# Fitting a helical minibinder to a DUF1330 domain-containing protein

This site on the DUF1330 domain-containing protein posed a mixed chemical problem. A helix, neighbouring strands and a glycine-rich loop presented charged side chains beside exposed backbone, and a binder had to compensate for the water it displaced from both. All structures and outcomes here were computed, not measured, and real binding may differ.

Target sequence: MPSAYILANVEVTNAQQYEEYRRLSTVAMQKHGAEVCVRGGKVEVLEGDWSPKRVVLLRFPTTEQARAFYDSAEYQAARAARQGAAVMRMVLIEGV

Starting binder, 91 residues: DPEIELVEKLLAELQDFAANADNYSIEDQRRYAALAEDVREFIRDLLREIFVKGEKSEKDKARNNALHYIYESVTFALDAIEEALEKKENQ

Predicted structure:
């Protein structure tokens, strides 16, 4: 049964504005079956020339549910609230 | 959920302090930074209890997600307190 993951690397540029994204995205996560595995835990680079800031890792039961979360009205509202407050790099990853 | 209620109350106190951290003494800033770290440790213990379960109910997932949200919120407050502390140490 393939799980799916959404991995995000977040650089927060306006912490006050980012708070609304955090609130709205949490609503979307709960509604669409996300399990939070990591949400802003400390990051230690073990190897490579890169510097991730804040990492979020979400697990979903299926790729379809992960995509539904991303495309949902709830998450799209969160994305709108985030505009200008963070630099986001986000991927959907098929698990096992 | 009394444990979530407790950490939410502590978070509110930390956020209130963090919003005005520059106005407090170095001693108070250190004390509140230490409190923030203690709250993070407590939340990590609660999260570990959920992690070691086999099957997780929808209630377990909701508790997990709420605790992660609070943990991140405490981390933001701690960051603000540490920034204020660094300023005073450089005066």
């Amino acid at each position: 049964m393939p799980s799916a993951y959404i991995l995000a690397n977040v650089e927060v540029t306006n912490a006050q504005q980012y708070e609304e994204y955090r609130r709205l995205s949490t609503v979307a996560m709960q509604k669409h079956g996300a399990e939070v595995c990591v949400r802003g835990g400390k990051v230690e680079v073990l190897e490579g020339d890169w510097s991730p800031k804040r990492v979020v890792l979400l697990r979903f039961p299926t790729t379809e549910q992960a995509r539904a979360f991303y495309d949902s009205a709830e998450y799209q509202a969160a994305r709108a609230a985030r505009q200008g407050a963070a630099v986001m790099r986000m991927v959907l990853i098929e698990g096992v | 959920d009394p444990e979530i209620e407790l950490v939410e109350k502590l978070l509110a106190e930390l956020q209130d302090f963090a919003a005005n951290a520059d106005n407090y003494s170095i001693e108070d800033q250190r004390r509140y930074a230490a409190l923030a770290e203690d709250v993070r440790e407590f939340i990590r213990d609660l999260l570990r209890e959920i992690f070691v379960k086999g099957e997780k109910s929808e209630k377990d997932k909701a508790r997990n997600n709420a605790l992660h949200y609070i943990y991140e919120s405490v981390t933001f407050a701690l960051d603000a307190i540490e920034e204020a502390l660094e300023k005073k140490e450089n005066q």

The starting binder engaged through its third helix. Its Asn64, Asn65 and His68 hydrogen-bonded to the backbone of target Val36, its Glu72 paired with target Arg22 and Arg39, and its Asp79 paired with target Arg54. Every replacement below was made in the binder.

## 1. Lys61Arg

Lys61Arg improved predicted binding relative to the starting design. The lysine, on helix 3, had no lasting partner. Arginine hydrogen-bonded to the backbone of target Gly33's neighbours Gln30 and Ala34 and lay against target Gly33, Ala34 and Glu35, while binder Asn65 gained a bond to target Gln30. The broad guanidinium group probably bridged backbone carbonyls better than lysine's single amine. The replacement was carried forward.

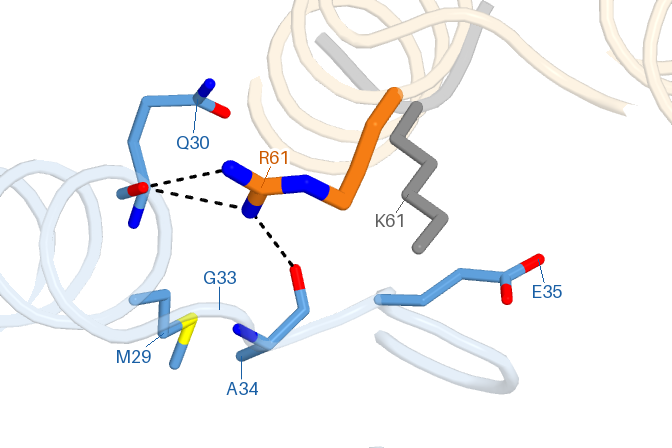
Lys61Arg, with the old side chain gray, the new one orange, and target Gln30, Gly33, Ala34 and Glu35 blue. Only one of the repeated predictions is pictured each time, with dashes for its possible hydrogen bonds; the description keeps to bonds found in a majority of the models.

## 2. Ser73Gly/Phe76Ile

Ser73Gly/Phe76Ile seemed to help modelled binding. On helix 3, glycine gave up serine's hydrogen bond to target Arg22. Isoleucine kept phenylalanine's contacts with target Tyr18 and Arg54 but lost those with Val12 and Arg22. Binder His68 and Thr75 newly met target Arg39 and Gly40, respectively. Smaller side chains may have let the helix settle toward the target loop, though neither replacement was tested alone. Both were kept.

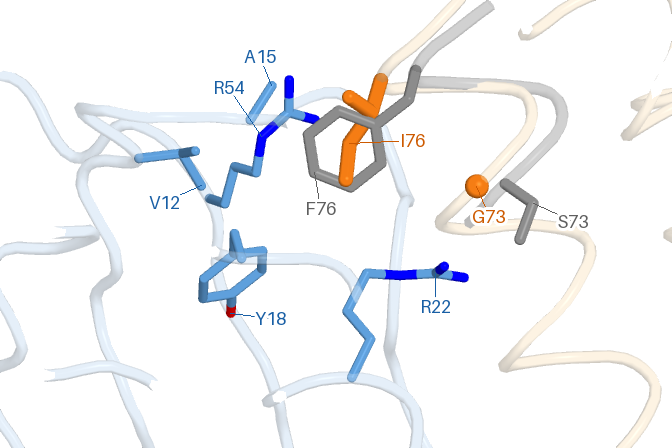
Ser73Gly/Phe76Ile beside target Val12, Tyr18, Arg22 and Arg54.

## 3. Tyr69Phe/Ala80Val

Tyr69Phe/Ala80Val produced weaker predicted binding. Phenylalanine retained tyrosine's contacts with target Arg22 and Thr26 and added Arg23, while position 80, further along helix 3, stayed off the interface. The contacts did not explain the loss; the missing hydroxyl or valine's lower helix propensity might have. The pair was dropped.

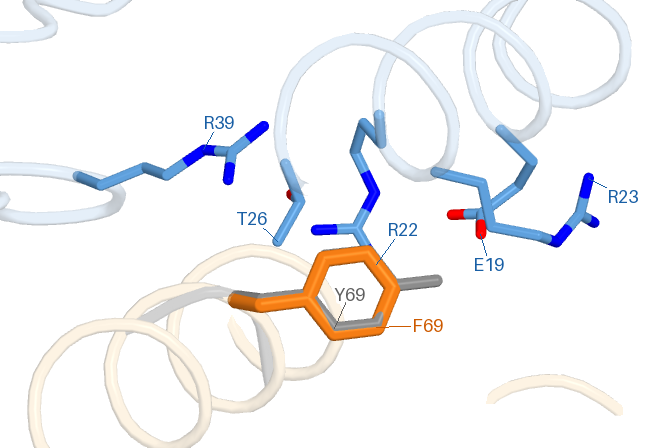
Tyr69Phe beside target Arg22, Arg23 and Thr26.

## 4. Tyr69Arg/Leu78Pro

With Tyr69Arg/Leu78Pro in place, the binder was predicted to fall far short of the best design so far. Tyr69 had rested on target Arg22 and Thr26, and Leu78 had grazed target Lys42, but the variant could not be placed reliably. Proline may have disrupted helix 3, and arginine may have been repelled by the basic surface. Neither was kept.

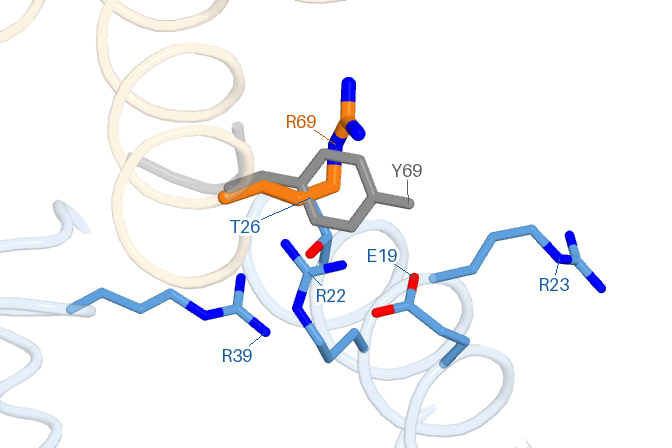
Tyr69Arg, overlaid on the earlier pose, near target Arg22, Arg23 and Thr26.

## 5. Thr75Ser

Thr75Ser appeared to leave computed affinity lower. Threonine, on helix 3, had both pressed against target Gly40 and hydrogen-bonded to its backbone; serine only brushed target Gly40 and Arg54. Binder Arg40, Tyr71 and Glu72 also lost packing against the target loop. Threonine's methyl group probably steadied this patch, and Thr75 stayed.

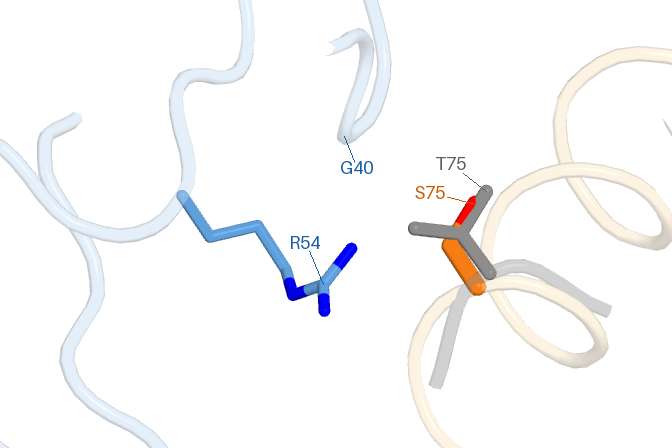
Thr75Ser beside target Gly40 and Arg54.

## 6. Asp45Ala

Asp45Ala greatly weakened predicted binding and was discarded. Neither residue at this helix 2 position held a target contact, yet binder Arg40 lost its packing with target Lys42, and binder Glu72 and Thr75 lost theirs with target Gly40. An indirect shift in the helical bundle was plausible, but the size of the effect went unexplained.

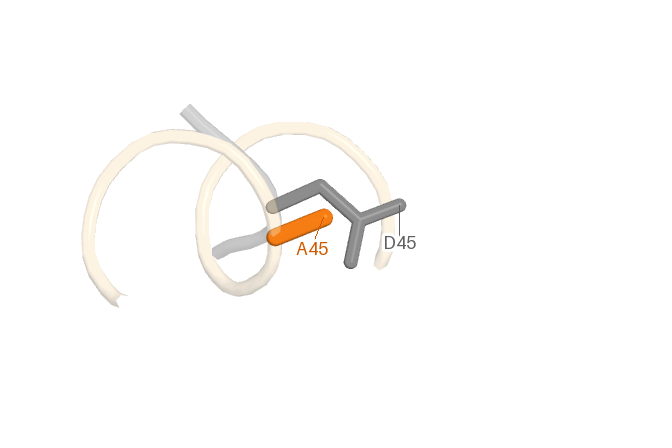
Asp45Ala, with no target residue near enough to draw.

## 7. Leu11Asp

Leu11Asp seemed to hurt modelled binding. This helix 1 position had no stable target contact before or after, but binder His68 slipped from target Arg39, and binder Tyr71 and Glu72 from target Gly40. A charge in place of leucine may have disturbed the binder's own packing. Leucine was retained.

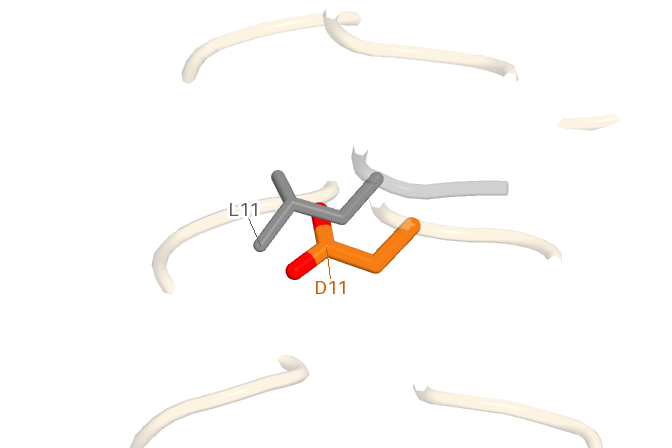
Leu11Asp, with no target residue in range.

## 8. Glu89Leu

Glu89Leu produced essentially unaltered predicted binding. Near the end of helix 3, neither side chain engaged the target, which probably made the change in charge tolerable. It was not adopted.

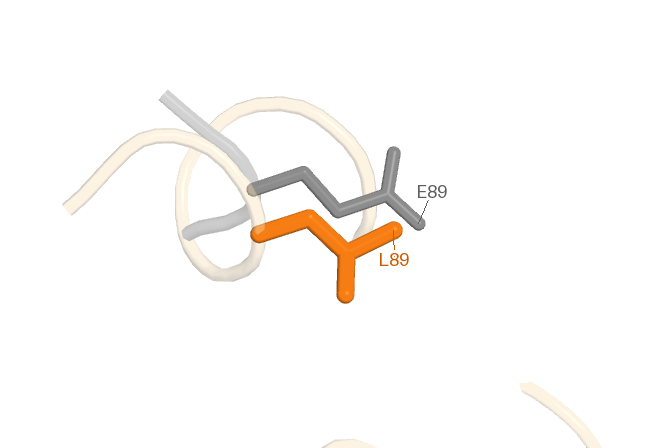
Glu89Leu, with no target residue close enough to show.

## 9. Glu72Lys

With Glu72Lys, the binder was expected to underperform the best design so far by a wide margin. Glutamate, on helix 3, had formed salt bridges with target Arg22 and Arg39 and touched Gly40; the lysine variant had no dependable bound arrangement. The reversal most likely turned attraction to two arginines into repulsion, and it was rejected.

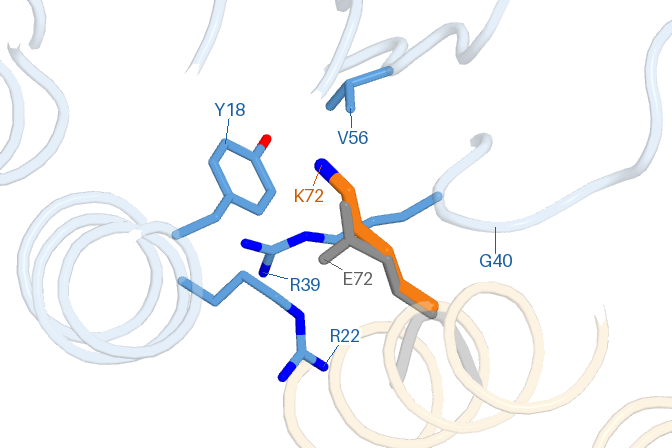
Glu72Lys, overlaid on the earlier pose, near target Arg22, Arg39 and Gly40.

## 10. Tyr71His

Tyr71His left computed affinity lower and was set aside. Tyrosine had reached from helix 3 to target Gly40, whereas histidine found no regular partner. Binder Arg40 and Glu72 lost packing on the same loop, and binder Thr75 lost its hydrogen bond there. The larger ring probably covered the exposed glycine backbone better.

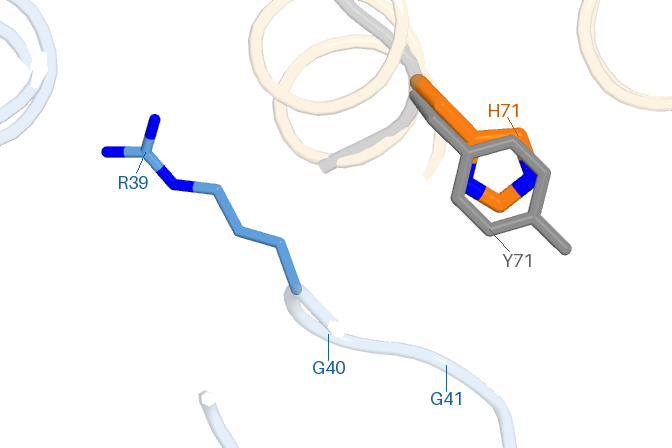
Tyr71His beside target Arg39, Gly40 and Gly41.

## 11. Gln15Asp/Arg40Tyr

Gln15Asp/Arg40Tyr sharply weakened predicted binding. On helix 1, aspartate lost glutamine's faint contact with target Glu19 and Arg22. On helix 2, tyrosine still met target Lys42 but lacked arginine's hydrogen bond to the target Gly40 backbone. Binder Thr75 traded its bond to that glycine for one to target Arg54, and binder Tyr71 and Glu72 came off the glycine too. A looser hold on the loop was a likely cause, though this round could not separate the replacements. Both were dropped.

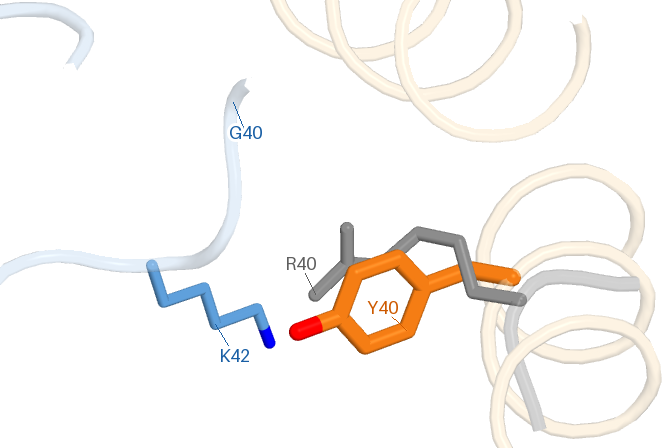
Arg40Tyr beside target Gly40 and Lys42.

## 12. Ala62Gln/Thr75Ser

Ala62Gln/Thr75Ser seemed to impair modelled binding and was not kept. Where alanine on helix 3 had only skimmed target Gln30, glutamine added packing and a backbone hydrogen bond. Serine again lost threonine's hold on target Gly40, and binder Arg40 left target Lys42. The new contacts apparently failed to offset the cost seen in round 5.

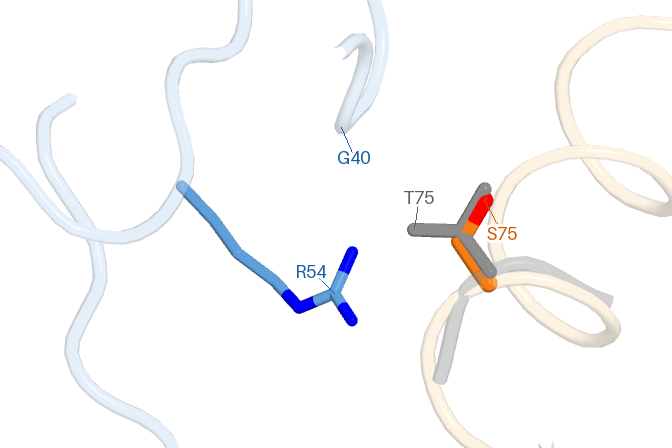
Thr75Ser with target Gly40 and Arg54.

## 13. His68Gln/Glu72Trp

His68Gln/Glu72Trp produced much weaker predicted binding, with no trustworthy placement on the target. On helix 3, His68 had bonded to the backbone of target Val36 and leaned on target Val36 and Arg39. Tryptophan could not supply Glu72's salt bridges, a likely cost given round 9, although glutamine may also have contributed. The pair was rejected.

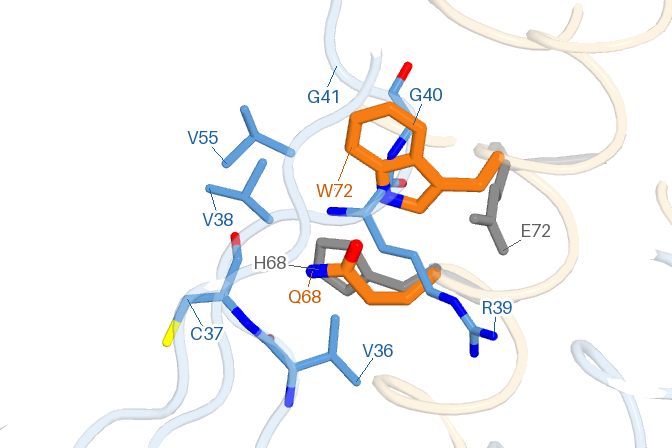
His68Gln/Glu72Trp, overlaid on the earlier pose, near target Val36, Arg39 and Gly40.

## 14. Asn65Tyr

With Asn65Tyr in place, the binder was predicted to roughly match the best design so far. Asparagine, on helix 3, had hydrogen-bonded to target Gln30 and the backbone of Ala34 and Val36. Tyrosine kept only the Ala34 bond and lay across target Met29, Gln30 and Val36, while binder Arg61 lost both backbone bonds and its contact with target Gly33. Broader packing may have balanced the lost bonds. Asn65 stayed.

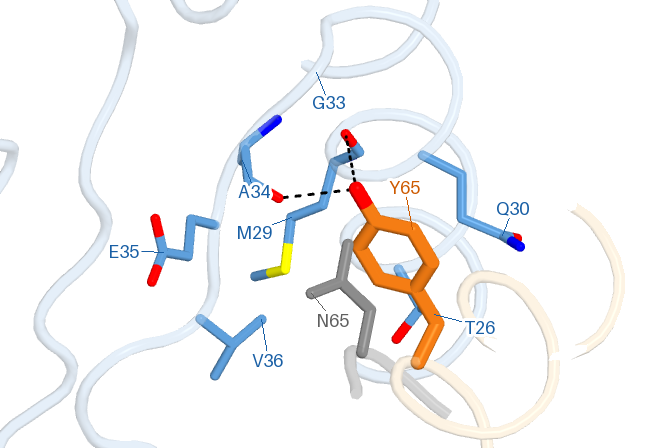
Asn65Tyr beside target Met29, Gln30, Ala34 and Val36.

## 15. Asn65Leu/Thr75His

Asn65Leu/Thr75His appeared to leave computed affinity far lower. Leucine exchanged asparagine's hydrogen bonds for packing against target Thr26, Met29 and Gln30, and binder Arg61 lost the same contacts as in round 14. Histidine kept the bond to target Gly40 and spread onto Gly41 and Lys42. Losing every hydrogen bond at position 65, or crowding the loop, might have been responsible. Neither replacement was kept.

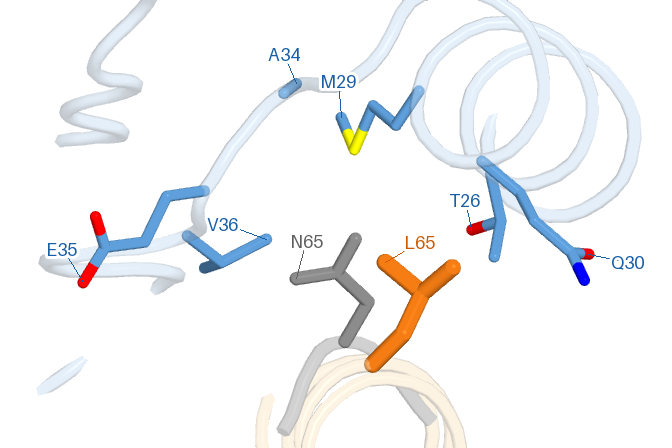
Asn65Leu beside target Thr26, Met29 and Gln30.

## 16. Arg61Lys

Arg61Lys weakened predicted binding relative to the best design so far. Lysine lost arginine's bonds to the backbone of target Gln30 and Ala34 and its packing with Gly33 and Glu35. This mirrored round 1 and suggested that positive charge alone was insufficient. Arginine stayed.

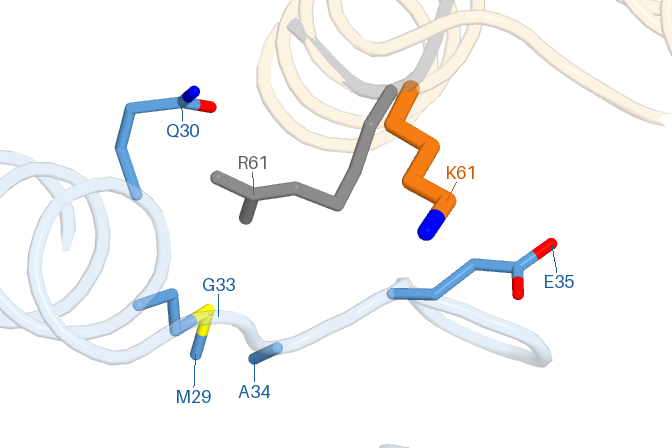
Arg61Lys beside target Gln30, Gly33, Ala34 and Glu35.

## The resulting design and the target's preferences

The best design overall was Lys61Arg/Ser73Gly/Phe76Ile, predicted to bind far better than the start.

Final sequence: DPEIELVEKLLAELQDFAANADNYSIEDQRRYAALAEDVREFIRDLLREIFVKGEKSEKDRARNNALHYIYEGVTIALDAIEEALEKKENQ

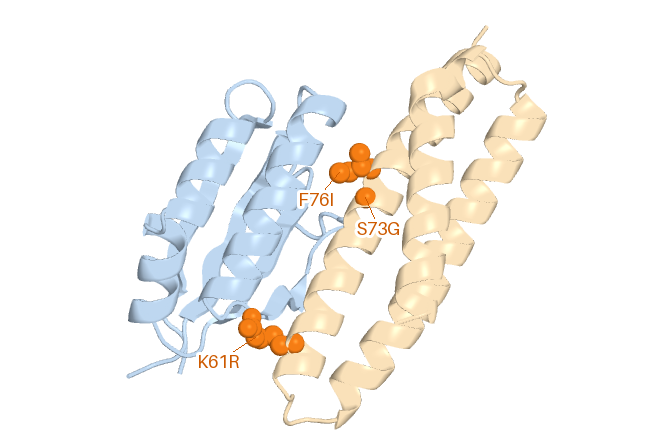
The whole complex, with the target pale blue, the binder pale orange, and side chains differing from the start as orange spheres.

The predictions favored a helix that hydrogen-bonded to exposed target backbone through binder Arg61, Asn64, Asn65 and His68, with tyrosine tolerated at 65. Acids faced the basic side chains: binder Glu72 met target Arg22 and Arg39, and, though never varied, binder Asp79 met target Arg54 while binder Glu37 and Glu82 met target Lys42. Around target Gly40, the favored binder residues were a large aromatic at 71, threonine at 75 and, less certainly, arginine at 40. The smaller pair Gly73 and Ile76 was preferred to serine and phenylalanine.

The predictions argued against lysine at binder positions 61 or 72, smaller side chains at 71 or 75, and probably proline within helix 3. They also favored keeping binder Leu11 and Asp45, although neither held a target contact.